Client: How does a binder grip a site that mixes acidic side chains, hydrophobic patches and exposed loop backbone? My target is the bacterial cysteine-rich CPCC protein, and the binder is a nanobody.

Target: MIKDRIACPCCGFLTLESYGHFDLCEVCFWEDDLLQRVQPDYGGGANVPCLNEARENFRAFGACEREALECVRPPIPEEKGFA

Starting nanobody: QVQLVESGGGSVQAGGSLRLSCAASGNTDSIQIMGWFRQAPGKEREGVAALLTSSDRTYYADSVKGRFTVSLDNAKNTVYLQMNSLKPEDTALYYCAAKGRGGRGDSGIYSGYNYWGQGTQVTVSA

Predicted complex (target, then binder):
């Protein structure tokens, strides 16, 4: 059940359980690092790209970074909102 | 803070099967990815299989797809690697590894692992 999911800061789909606990988004493979979320240009956290770069990457090729392309998956209906 | 204990290695003839186990203890709630790696003599360590603990989604190296299956028993915090149709080239030291929350690394499924077991030898004879 994906009830009570919240939006991934990178891709916007409802893939995370909570913020600030390094939850991994399976759609874009972004790990929710609090510092990178509140400082979106910060590249020294759990993810190699900063959040702003990861967002651009997702829009361009569907993952937070190229190294994650083989790991991501499409969102399921619940992750897009209710079905 | 996380300890990993492997078991199940051994010797088998080609075409045989083995099942490796990796029991996790300590702060296991922090574990996001459980992985199996192997290293043959004179080669770099390589990822074999991985499992996301939140969804049980699995990943496999091309060389083992269809032959190996990774699975998780959440009640025991134990990950398994079922290895079928073994070949001599599968001979290696096999490691269990875990990637915890907040570990710095790239987003690859076989990168950024911060907890490692001691390894268990698998030997496949022709």
């Amino acid at each position: 059940m994906i009830k009570d999911r919240i939006a991934c800061p990178c891709c916007g789909f409802l893939t995370l359980e909570s913020y600030g606990h390094f939850d991994l988004c399976e759609v874009c493979f972004w790990e929710d690092d609090l510092l990178q979320r509140v400082q979106p240009d910060y590249g020294g956290g759990a993810n190699v790209p900063c959040l702003n770069e990861a967002r651009e990457n997702f829009r361009a090729f569907g993952a937070c970074e190229r190294e994650a392309l083989e790991c991501v998956r499409p969102p399921i209906p619940e992750e897009k909102g209710f079905a | 803070q996380v300890q990993l204990v492997e078991s199940g290695g051994g010797s088998v003839q080609a075409g045989g099967s083995l099942r490796l186990s990796c029991a996790a203890s300590g702060n296991t709630d922090s574990i996001q990815i459980m992985g199996w790696f192997r290293q043959a003599p004179g080669k770099e360590r390589e990822g074999v299989a991985a499992l996301l603990t939140s969804s049980d989604r699995t990943y496999y190296a091309d060389s083992v797809k269809g032959r190996f299956t990774v699975s998780l028993d959440n009640a025991k915090n134990t990950v398994y690697l079922q290895m079928n149709s073994l070949k001599p080239e599968d001979t290696a030291l096999y490691y269990c590894a875990a990637k915890g929350r907040g570990g710095r690394g790239d987003s690859g499924i076989y990168s950024g692992y911060n907890y490692w077991g001691q390894g268990t030898q698998v030997t496949v004879s022709a």

Consultant: It has to pair polar groups while covering the greasy ones, here mainly through its CDR2 and CDR3 loops. All structures and binding effects are computed estimates that await experimental confirmation. Numbering is sequential along each chain, with no antibody scheme.

Client: Could L52D weaken the interaction with the target?

Consultant: Yes, it likely weakens it greatly. In CDR2, L52 rests against the target's L24, E26 and F29. With aspartate, no reliable complex emerges, plausibly because a negative charge sits badly beside hydrophobic groups and a glutamate.

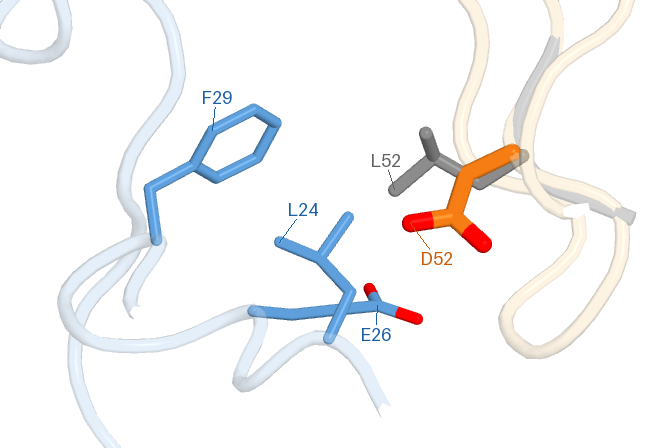
L52D overlaid on the earlier pose near target L24, E26 and F29, with the old side chain gray, the new one orange and target residues blue. Throughout, dashed lines are the polar contacts of just the one model drawn; the text follows the consensus of the predictions, so the two can differ.

Client: Does L52K strengthen the binder's hold?

Consultant: No, predicted binding gets much weaker, and the pose is again uncertain. Both charges fare badly, which suggests that this spot needs leucine's hydrophobic packing. L52 stays.

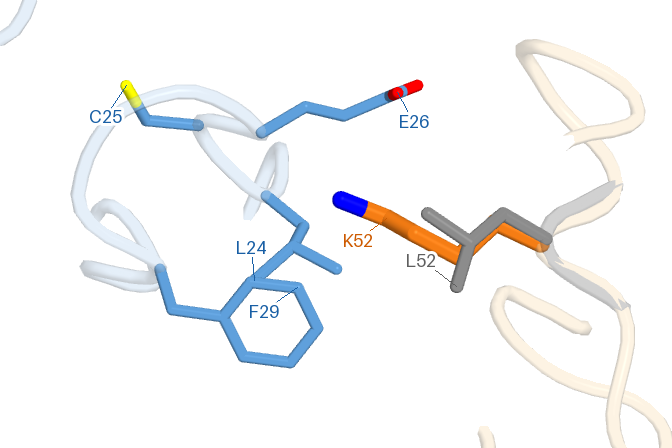
L52K overlaid on the earlier pose near target L24, E26 and F29.

Client: What is the net effect of S55V?

Consultant: A large predicted loss. In CDR2, S55 hydrogen-bonds to the target's E26. Valine has no hydroxyl to offer, which may explain why this design finds no dependable pose.

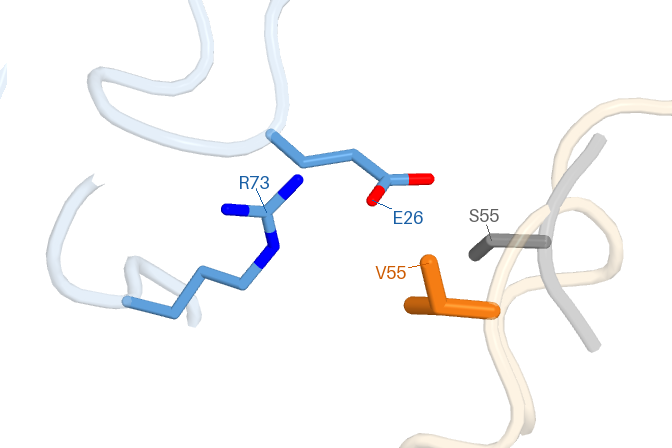
S55V with target E26 and R73.

Client: Could you check whether R57E gives the target a stronger partner?

Consultant: No, a far weaker one is predicted, with no settled pose. In CDR2, R57 lies against the target's R73, despite their like charges, and hydrogen-bonds to the backbone of C71 and V72. Glutamate might complement R73, but it cannot donate those bonds, and they appear to matter more.

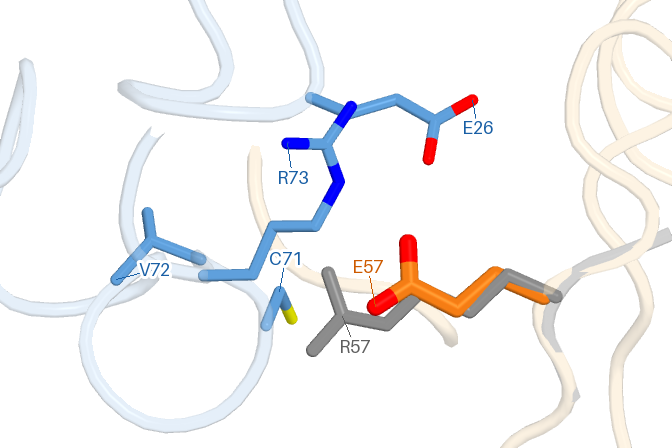
R57E overlaid on the earlier pose near target C71, V72 and R73.

Client: How do S55R, G105K and I109L together affect recognition?

Consultant: Predicted recognition suffers badly. Beforehand, S55 bonds to the target's E26, while in CDR3, G105 grazes A46 and V48, and I109 packs against F29 and C71. The triple mutant has no trustworthy pose, and no single mutation can take the blame. The starting design remains the incumbent.

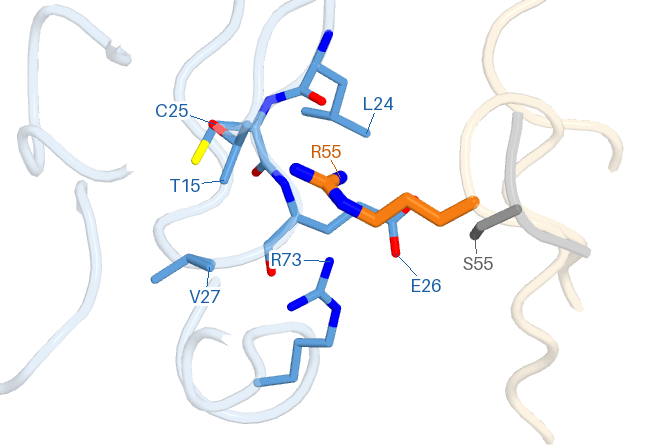
S55R overlaid on the earlier pose near target L24, E26 and R73.

Client: What happens to affinity when D106R is introduced?

Consultant: Predicted affinity rises sharply. In CDR3, D106 only brushes the target's V48, E65 and E67. Arginine forms a salt bridge with E31, lies against F29 and hydrogen-bonds to its backbone, and also bonds to N47. Its own backbone pairs with A46 and V48.

The binder's K99 gains a salt bridge to E31 too, and G105 a backbone bond to G45, although G102 and S107 give up some contacts. A long cation seems to suit this acidic, partly aromatic surface much better than a short anion. This design becomes the incumbent.

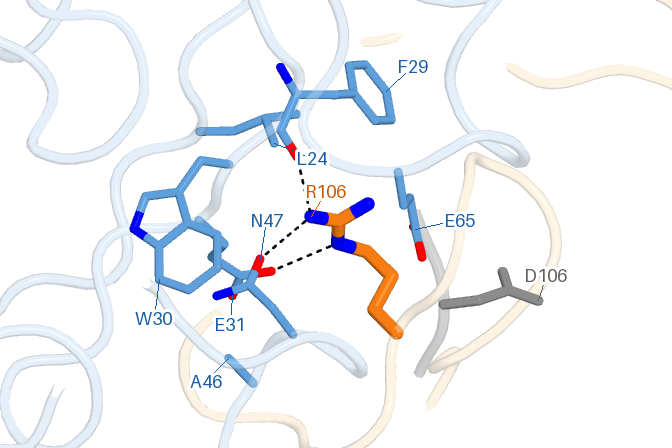
D106R with target F29, E31, A46 and N47.

Client: Could G108L weaken the interaction?

Consultant: Yes, it likely weakens it a great deal. In CDR3, G108 makes a backbone hydrogen bond to the target's E65. Leucine trades that for packing on E67 and A68, and the binder's G105 loses its bond to G45. The added bulk may displace the loop.

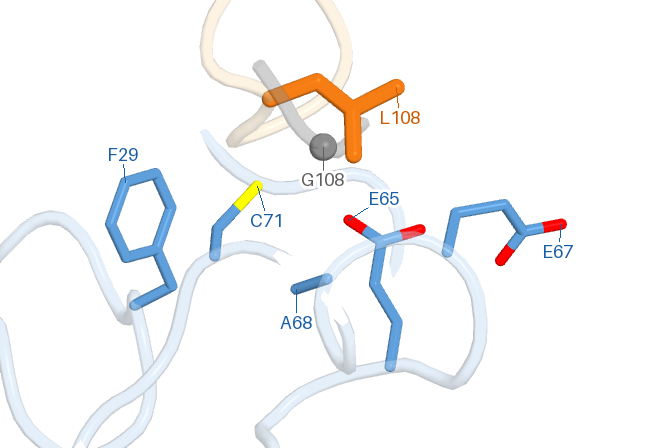
G108L with target E65, E67 and A68.

Client: Does S54G strengthen the binder's hold?

Consultant: No, predicted binding stays roughly where it was. In the incumbent, S54 of CDR2 only skims the target's E26, and glycine makes no lasting contact, so little seems to be at stake. Serine stays.

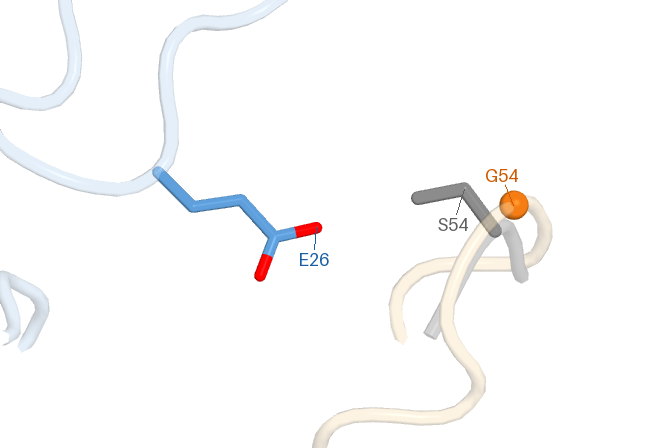
S54G with target E26.

Client: What is the net effect of combining G102Q, G108L and I109G?

Consultant: A large predicted loss, with no credible pose. In the incumbent's CDR3, G102 lightly touches the target's F22 and E31, G108 bonds to E65, and I109 covers F29 and C71. G108L is already costly alone, so the other mutations cannot be judged from this design.

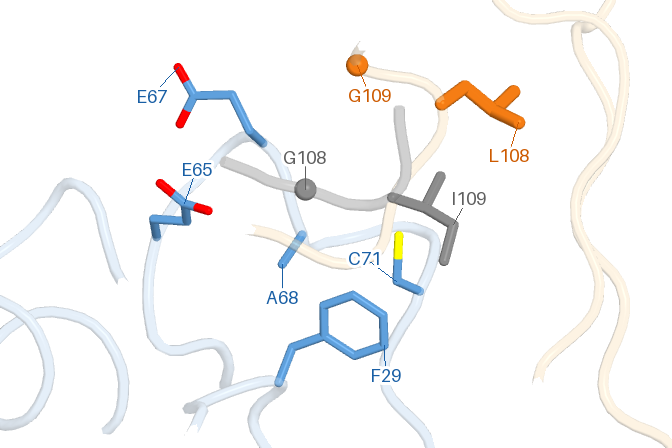
G108L and I109G overlaid on the earlier pose near target F29, E65 and C71.

Client: Would G108K give the target a stronger partner?

Consultant: No, a much weaker one in the predictions. Lysine rests against the target's E67 without forming a salt bridge, and the backbone bond to E65 disappears. The binder's G105 and R106 also lose bonds to G45 and F29, respectively. Complementary charge apparently cannot make up for a disturbed loop.

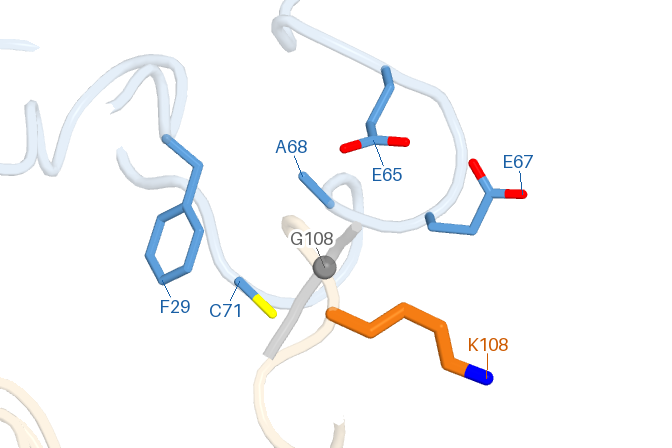
G108K with target E65 and E67.

Client: Can you help me understand the effect of G108W on recognition?

Consultant: Modelled recognition suffers heavily. For all its size, tryptophan hardly reaches the target's A68, and the bond to E65 goes. The binder's G105 also lets go of G45 and A46, again suggesting that a side chain here upsets CDR3.

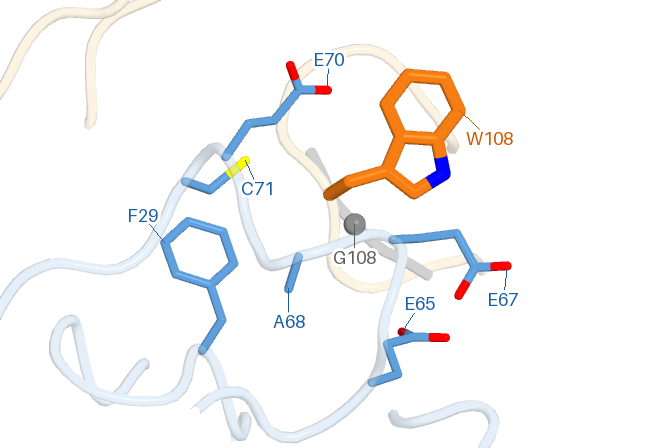
G108W with target E65 and A68.

Client: What happens to affinity with G105T?

Consultant: Predicted affinity rises. G105 pairs backbone to backbone with the target's G45 and A46. Threonine instead hydrogen-bonds to the G45 backbone and packs against V48, although the binder's R106 loses its bonds to N47 and V48. A small side chain with both a hydroxyl and a methyl seems to suit this loop. This is the new incumbent.

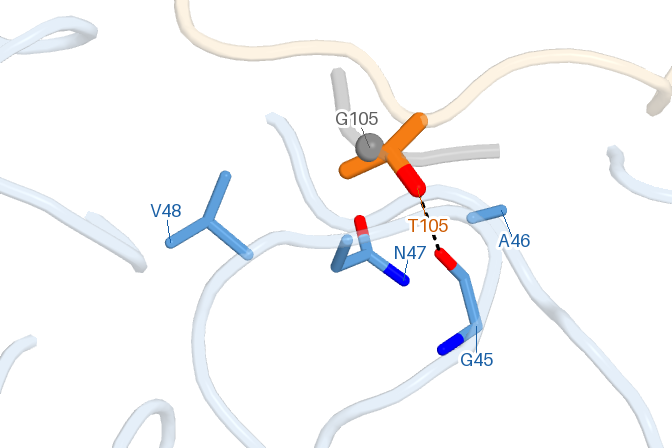
G105T with target G45, A46 and V48.

Client: Could G108E weaken the interaction?

Consultant: Yes, a severe weakening is expected. Glutamate lies against the target's E67 and loses the backbone bond to E65. The binder's R106 gains a salt bridge to E67, but K99 loses its bridge to E31, and T105 leaves G45 and V48. Aliphatic, aromatic, positive and negative replacements all fare badly, pointing to a need for glycine's small size or flexibility.

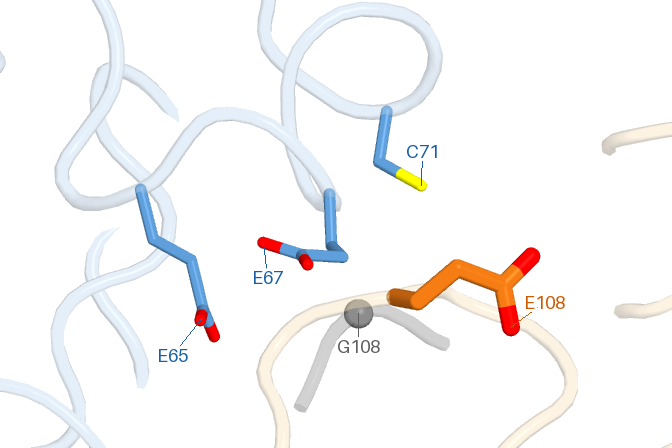
G108E with target E65 and E67.

Client: Do S54R, K99R and R104P together strengthen the binder's hold?

Consultant: Yes, they strengthen predicted binding, though the contacts do not clearly explain why. Position 54 goes from skimming the target's E26 to placing a like charge near R5. In CDR3, R99 keeps lysine's salt bridge to E31, and P104, like the arginine before it, just grazes A46. Elsewhere, L52 gains packing on F29 and R106 on E31, while R57 loses its bond to C71. Proline might stiffen the loop, but the credit belongs to the set, and all three enter the incumbent.

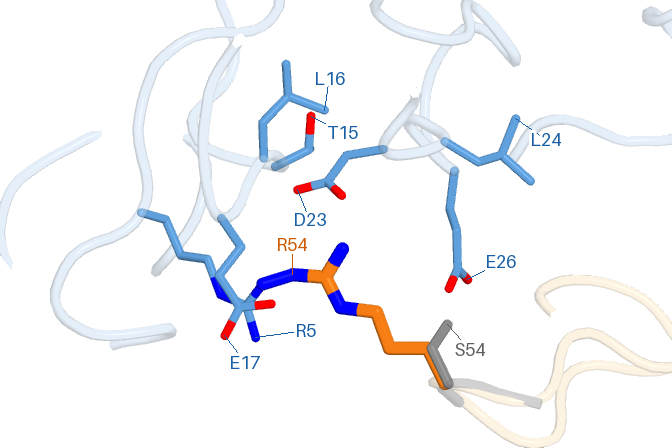
S54R with target R5, E17 and E26.

Client: What is the net effect of T105S?

Consultant: Essentially none is predicted. Serine keeps the hydrogen bond to the target's G45 backbone and adds one to G44. It gives up packing on V48, which the binder's S107 takes over. The hydroxyl may therefore matter more than the methyl. Threonine stays.

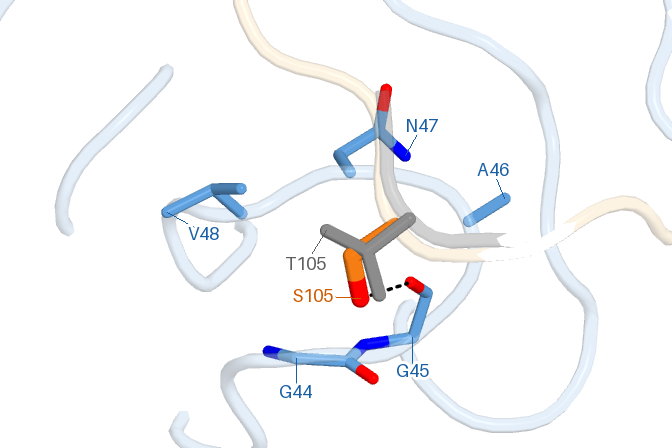
T105S with target G44, G45 and V48.

Client: Does I109L give the target a stronger partner?

Consultant: No, an equivalent one by prediction. Leucine covers the target's F29 and C71 as isoleucine does, so either hydrophobic shape seems acceptable. The incumbent keeps I109.

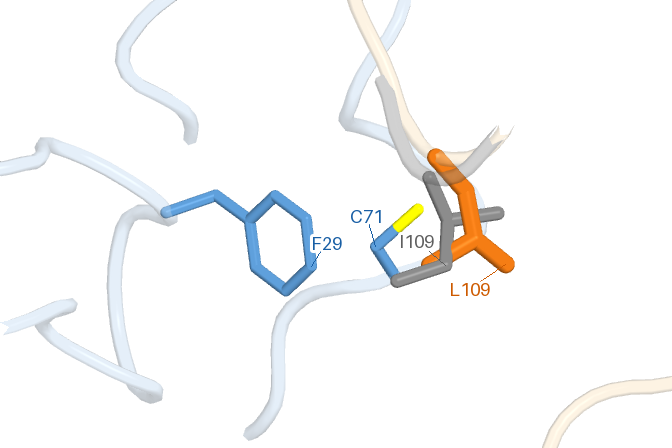
I109L with target F29 and C71.

Client: How does G102H affect recognition?

Consultant: Predicted recognition suffers greatly. Histidine turns glycine's faint contact with the target's F22 into real packing, but the binder's L52 and Y59 both come off F29, and R106 stops packing on E31. The ring may gain its local contact by shifting the rest of the interface.

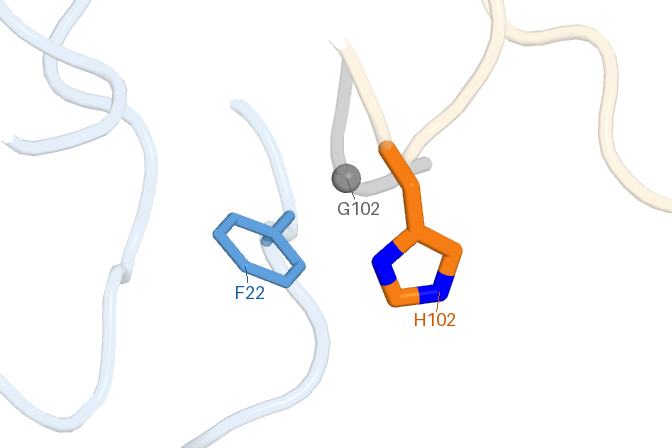
G102H with target F22.

Client: What happens to affinity with Y59S?

Consultant: Predicted affinity falls. In CDR2, Y59 packs against the target's F29 and C71 and hydrogen-bonds to the C71 backbone. Serine keeps a hydroxyl but is probably too short, and makes no lasting contact. The binder's R57 regains its bond to C71, evidently without making up the loss, so tyrosine stays.

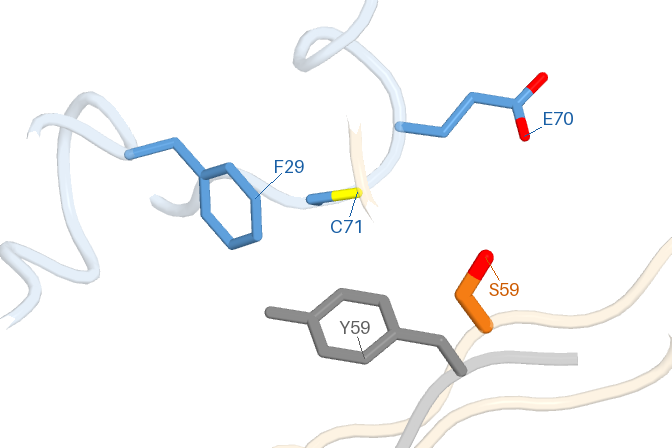
Y59S with target F29 and C71.

Client: Which design comes out best overall?

Consultant: The one carrying S54R, K99R, R104P, G105T and D106R. It is predicted to bind far better than the start, and its modelled interface is a confident one.

Its sequence: QVQLVESGGGSVQAGGSLRLSCAASGNTDSIQIMGWFRQAPGKEREGVAALLTRSDRTYYADSVKGRFTVSLDNAKNTVYLQMNSLKPEDTALYYCAARGRGGPTRSGIYSGYNYWGQGTQVTVSA

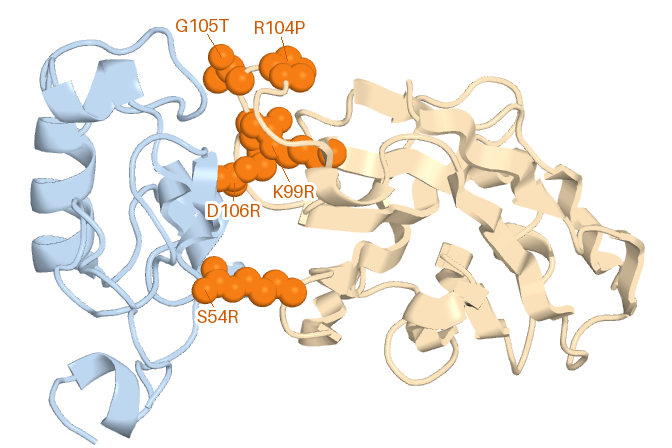
The whole final complex, with the target pale blue, the binder pale orange and side chains that differ from the start as orange spheres.

Client: So what does this target want from a binder?

Consultant: The predictions favor hydrophobic cover around the target's F29, supplied by the binder's L52, Y59 and isoleucine or leucine at 109. They favor positive charge at the target's E31, above all from R106, the largest gain of any single mutation, supported by arginine or lysine at 99.

Around that core, they favor hydrogen-bond donors: S55 for the target's E26, R57 for the backbone at V72, and threonine or serine at 105 for the backbone at G45. The binder's Q32 bonds to the F22 backbone, R101 pairs with D23 and S107 with E65 in the best model, though no mutation tests them.

The predictions argue against charge at binder position 52, valine at 55, reversing the charge at 57 and shortening Y59. They also favor keeping glycine at 102 and 108, where the larger side chains tried cost contacts elsewhere in the interface.